Target, the enamine deaminase RidA from Actinomycetota: MSRESVDAPGCGHATPIPAASRIGPLLASSVVAPYDVGTREVPADAGEQVANVFRRAGLILAAADAGWADVLRITFFTTGPATRDAIDRVWTEHFPDPESRPARHTQLVTLPAGMEVQCEFLAVLPA

Starting design, a 72-residue minibinder: HRRPSPEFVRELERFLEKYRPNMSNRAASIIETIVKELKADGRLSDAAYRELIRLILEVYEANRRAGRSDAQ

Structure prediction before any mutation:
Amino acid sequence: MSRESVDAPGCGHATPIPAASRIGPLLASSVVAPYDVGTREVPADAGEQVANVFRRAGLILAAADAGWADVLRITFFTTGPATRDAIDRVWTEHFPDPESRPARHTQLVTLPAGMEVQCEFLAVLPA
Amino acid sequence: HRRPSPEFVRELERFLEKYRPNMSNRAASIIETIVKELKADGRLSDAAYRELIRLILEVYEANRRAGRSDAQ
């Protein structure tokens, strides 16, 4: 199996990394930043930043011929605990079945100016 | 309204080229119009921006369905 870079419109990086990388059924995202899709603008509202992170992750999944049901793990990086309620709301919208949710972990970190949240995800694609 | 980057415009052009065979004429026309407007003005209304994201996802889904039909 060869490694393939996955990119989606509006999800590119300024550095030489793809939006995600895939080997066979395994898809791993690079950092998913809270930009408005297709811009480098970060909204001030943390809830909108969380929405952006999920929106961009959704585009990357779609570009890889994958869906939210294929997501095994999401790791969130936040600047403070206040974003958890926003994450939980969007999380339960995407993963409403408590019997079928990805693994989740949240780390408290320092992020680039204006950012309050980022994520990365791992997905397992159907053959 | 939104100000997408020049990189996004180039990404949309590549997206159009790659997915045109499985894209409806309506979706292609809307995305092509948005690309032309972005090249000319650099701005999108919030409504056009949301519609663009919806269409990109719709195109990915249509491409996935076309792949299944070919496999049958």

The site combined two target loops, D7 to G10 and D36 to E41, with a helical face running from N52 to A63 and the loop after it, including D65. The binder's N-terminal loop lay along target D36 to G38, its first helix covered P9 and G10, and its third helix stretched from V37 across L59 to D65.

All structures and binding effects here are predictions from computer models, not measurements. Each round mutated the reference, meaning the best design so far, and was compared with it.

The first round, Y60I, replaced a third-helix tyrosine that rested on target A62 and A63. The modelled interaction became much weaker. Isoleucine kept only A62, and binder I53, I56 and R64 lost packing against the target. New polar contacts elsewhere did not compensate, suggesting that the broad ring helped seat the whole helix.

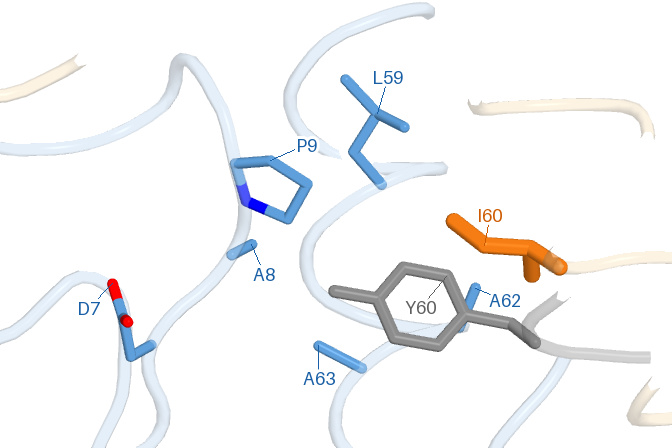
Y60I near target L59, A62 and A63, with the old side chain gray, the new one orange and target residues blue. Dashes in these pictures mark polar contacts in a single prediction; the text counts only contacts that most of the models share.

P4N/F15L changed a loop proline that grazed target G38 and T39, and a first-helix phenylalanine that lay on P9. This pair weakened the modelled interaction sharply. N4 still brushed G38 and L15 still met P9, so the contacts explain little, and neither mutation can be blamed alone.

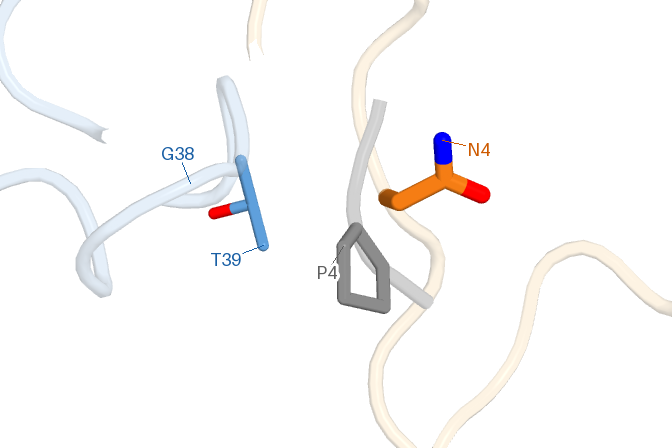
P4N beside target G38 and T39.

G67K added a side chain late in the third helix, where glycine had made no steady target contact. The modelled interaction grew stronger, and the mutant became the reference. K67 lay against target D65 and formed a salt bridge with it, so the gain probably came from reaching an available negative charge.

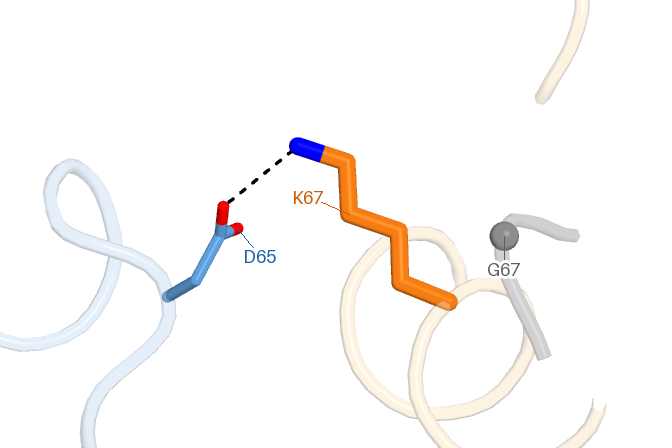
G67K with target D65.

In the N-terminal loop, R2Q replaced an arginine that was salt-bridged to target D36. A weaker modelled interaction followed. The neutral glutamine only skimmed D36 and T39, and the lost charge pairing is the likely cause.

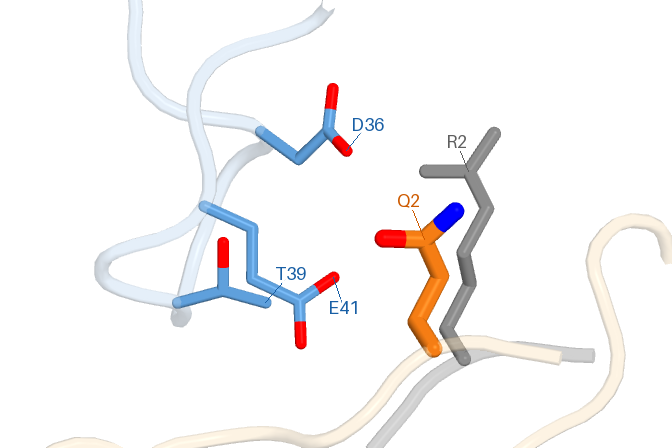
R2Q near target D36, T39 and E41.

F8A removed a first-helix ring that covered target P9, G10 and G38. The modelled interaction held about steady, and the reference kept F8. Alanine touched only G38, but binder I56 now reached P9, perhaps making up for some of the missing ring.

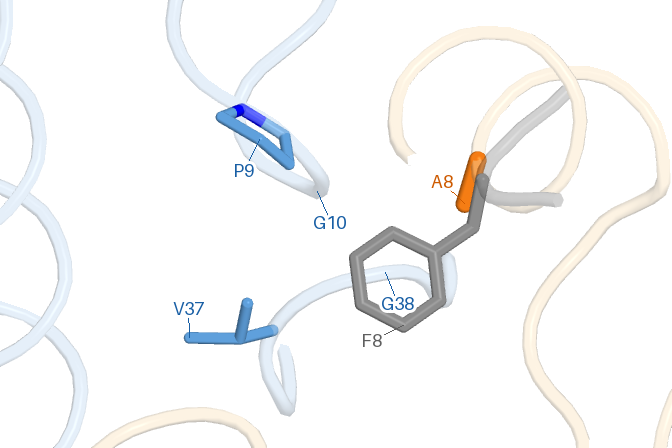
F8A among target P9, G10, V37 and G38.

R2K exchanged the arginine paired with target D36 for the other strongly basic residue. The modelled interaction strengthened, and K2 was carried forward. Lysine made the same salt bridge, consistent with positive charge suiting this spot, though the contacts do not show why it outdid arginine.

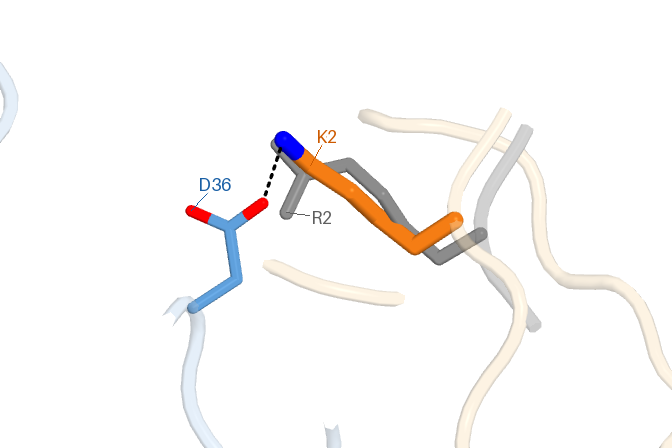
R2K with target D36.

Next door, R3N altered a loop arginine that had only glancing contact with target T39. There was no appreciable change in the modelled interaction, so R3 stayed. Asparagine hovered near T39 and E41, and neither side chain seemed to contribute much in this setting.

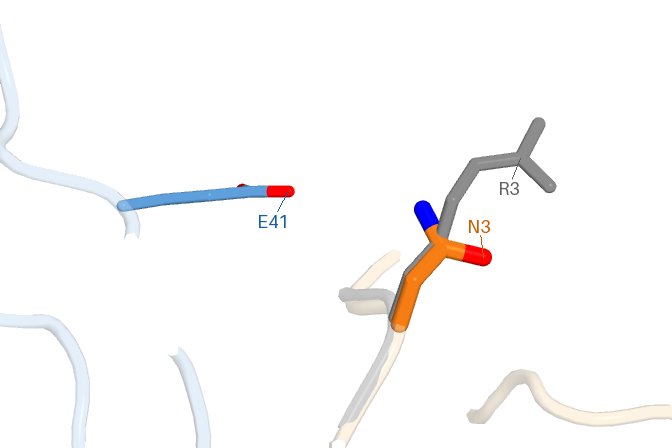
R3N beside target E41.

L12I/R64V combined a first-helix leucine at the fringe of target P9 with a third-helix arginine that, in this reference, lay on target D65 and A66 and formed a salt bridge with target D70. The modelled interaction was far weaker. V64 kept the packing without the bridge, and I12 had no steady target contact. Binder F15, I53 and I56 also lost contacts while L57 and Y60 gained some, suggesting that the helices had resettled, through either mutation or both.

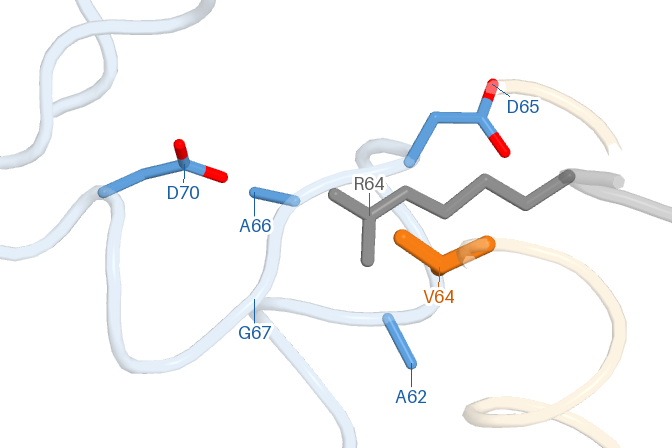
R64V near target D65, A66 and D70.

I56W enlarged a third-helix residue that sat against target L59. It left the modelled interaction much weaker. Tryptophan reached both L59 and P9, but binder F15 came off P9, Y60 came off A63, and S5 lost a hydrogen bond to G38. The bulky ring probably made room for itself at its neighbours' expense.

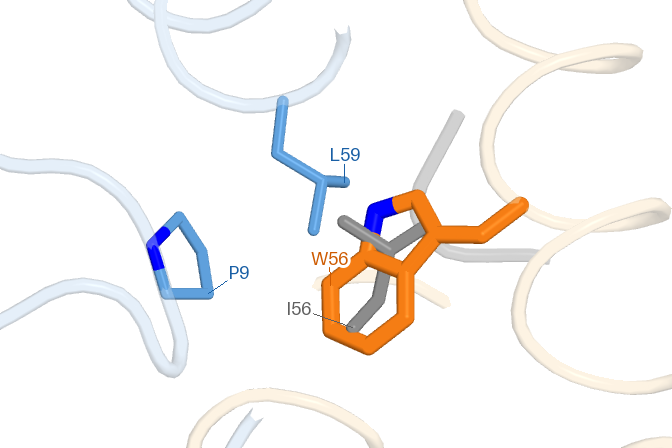
I56W with target P9 and L59.

L12F put a ring in place of the leucine that just reached target P9. The modelled interaction weakened greatly. F12 was equally marginal to the interface, and binder I56 picked up P9, so the contacts do not account for the drop. The ring may have disturbed the binder's own packing.

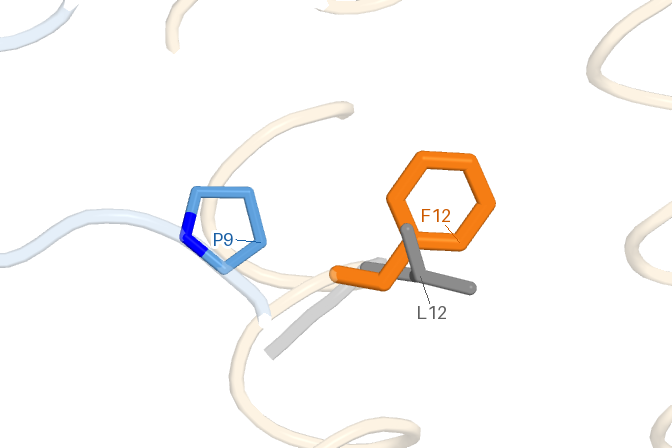
L12F near target P9.

R64E reversed the charge of the arginine that met target D65, A66 and D70. Here the modelled interaction weakened. Glutamate retained only the packing on D65. Like valine earlier, it could not bridge to D70, and it presumably added repulsion in this acidic patch.

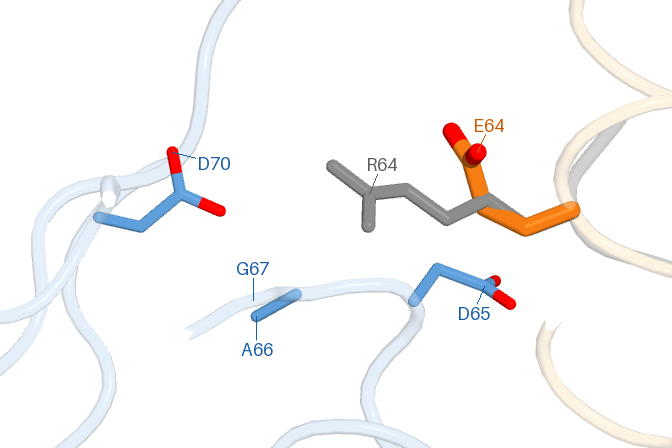
R64E near target D65, A66 and D70.

P4F/S5L changed adjacent loop residues: the proline skimming target G38 and T39, and the serine hydrogen-bonded to the backbone of G38. The result was a stronger modelled interaction and a new reference. F4 lay on G38 and T39, while L5 kept the backbone-to-backbone hydrogen bond and spread over G38, T39 and R40. Binder K2 also settled against D36. Larger nonpolar side chains probably covered this target loop better, though their separate shares are unknown.

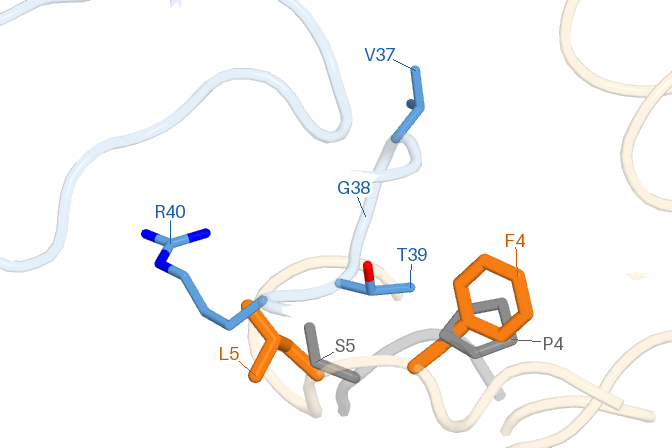
P4F/S5L along target V37, G38, T39 and R40.

F8Y added a hydroxyl to the ring that by then touched target P9, G10, V37 and G38. The modelled interaction became far weaker. Tyrosine kept those partners and hydrogen-bonded to the backbone of P9, but the binder adopted a different pose. Since alanine had been tolerated, the trouble was plausibly a lack of room for the polar tip in the original arrangement.

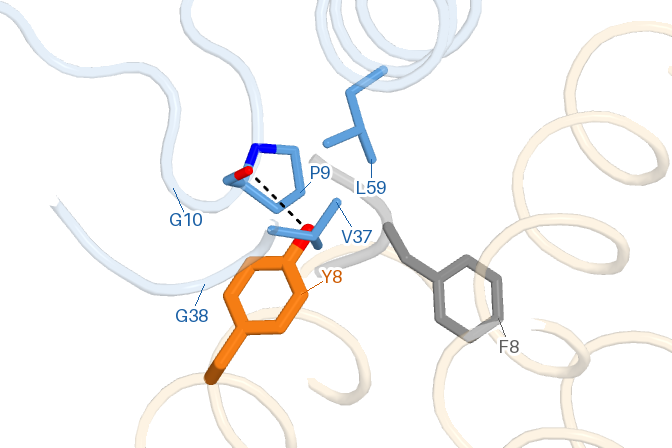
F8Y near target P9, G10, V37 and G38, with the old binder laid onto the new pose.

L5E/Y19P replaced the leucine covering target G38 to R40 and a first-helix tyrosine that lightly touched A63. A much weaker modelled interaction resulted. The pose shifted, E5 kept its backbone bond to G38 but packed only on T39, and P19 made no steady contact. Binder Y49 lost its hold on V37. Reduced nonpolar cover and a helix-disrupting proline are both plausible causes.

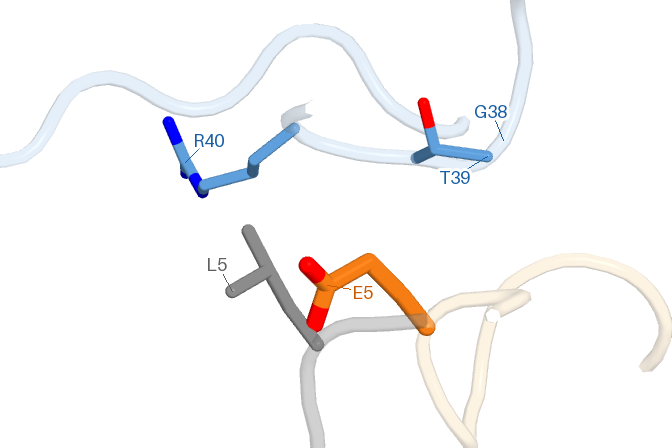
L5E beside target G38, T39 and R40.

E11H changed a first-helix glutamate that rested on target P9 and hydrogen-bonded to the backbone of G10. The modelled interaction came out weaker. Histidine spread across D7, A8 and P9 but lost the hydrogen bond, which apparently mattered more than the extra packing.

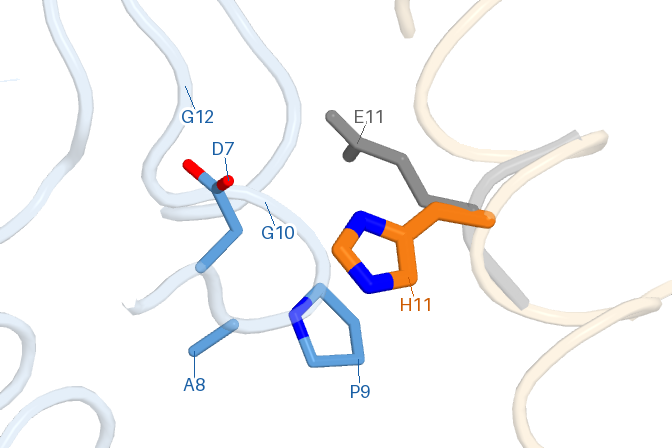
E11H along target D7, A8, P9 and G10.

K2E/E11D reversed the charge paired with target D36 and shortened the glutamate bound to G10. The modelled interaction was essentially unchanged, and neither mutation was kept. D11 preserved the contacts with P9 and G10. E2 left D36, but binder H1 moved onto it and R3 formed a salt bridge with target E41. That rearrangement may have offset the lost bridge, although an effect of D11 cannot be separated out.

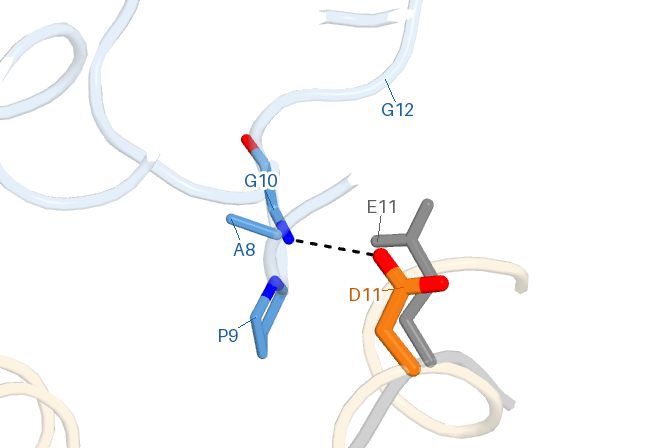
E11D near target A8, P9, G10 and G12.

F4E put an acid in place of the loop ring lying on target G38 and T39. This made the modelled interaction much weaker. Glutamate made only fleeting contact with them, and binder F8 lost V37. A flat nonpolar face probably suits the exposed glycine backbone better than a carboxylate, especially with target D36 and E41 nearby.

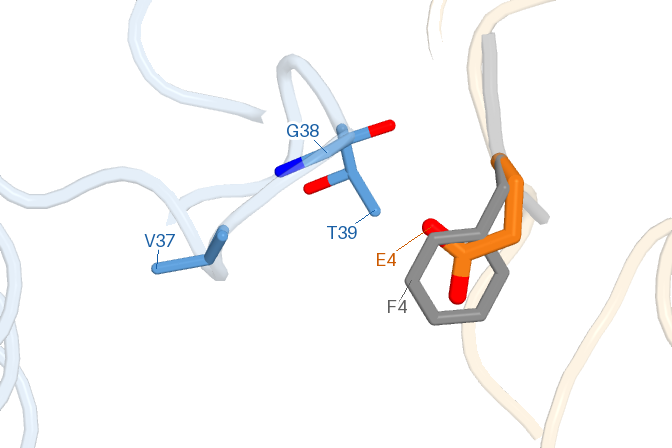
F4E beside target V37, G38 and T39.

E11Y swapped the glutamate contacting target P9 and G10 for a large aromatic residue. The modelled interaction weakened markedly. The binder took a different pose, with Y11 on P9 but no hydrogen bond to G10. Together with histidine and aspartate, this suggests that the position favors a carboxylate able to accept a backbone hydrogen bond.

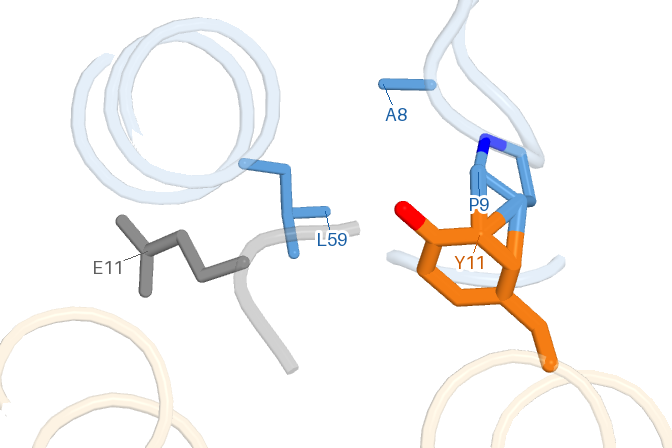
E11Y near target A8, P9 and L59, with the old binder laid onto the new pose.

F8V shrank the residue spanning target P9, G10, V37 and G38. The modelled interaction stayed about the same, and F8 was retained. As with alanine, only the G38 contact survived and binder I56 reached P9, so the ring appeared dispensable despite its broad contact.

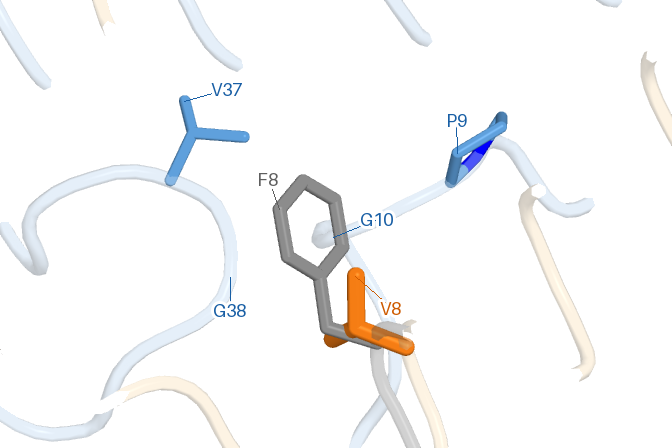
F8V among target P9, G10, V37 and G38.

The best design overall carried R2K/P4F/S5L/G67K. Its modelled interaction was much stronger than that of the starting design, and its interface was predicted with confidence.

Final design: HKRFLPEFVRELERFLEKYRPNMSNRAASIIETIVKELKADGRLSDAAYRELIRLILEVYEANRRAKRSDAQ

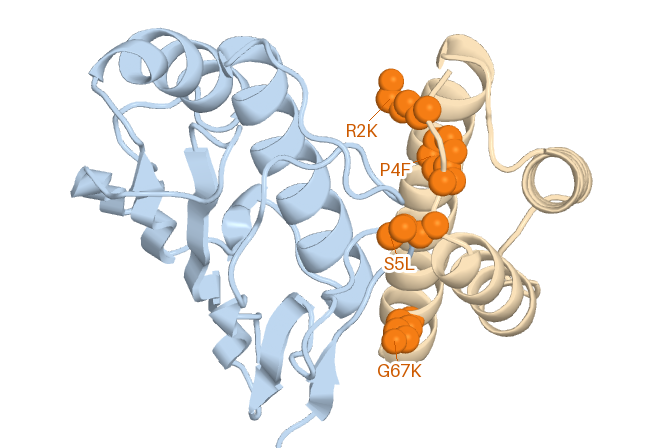
The final complex, with the target pale blue, the binder pale orange and side chains that differ from the start as orange spheres.

For this target, the predictions favor a nonpolar interface with positive charge at both ends. Lysine at binder position 2 suited target D36, although its loss was tolerated in a double mutant whose neighbouring residues found other contacts. At the far end, K67 and R64 suited the acidic patch around target D65. Between them, the predictions favor F4 and L5 over target G38 to R40, with the backbone hydrogen bond to G38 intact, a carboxylate at position 11 for target G10, isoleucine at 56 against L59, and the Y60 ring on A62 and A63. Binder Y49, I53 and L57 also lined the interface but were never varied, and F15 was changed only as part of a pair.

Position 8 accepted smaller nonpolar residues, and position 3 accepted asparagine. The predictions disfavor acids at 4 and 64, glutamine at 2, isoleucine at 60, tyrosine at 8, and rings at 11, 12 or 56. Around target P9 in particular, added bulk went with a weaker modelled interaction even when it brought new contacts.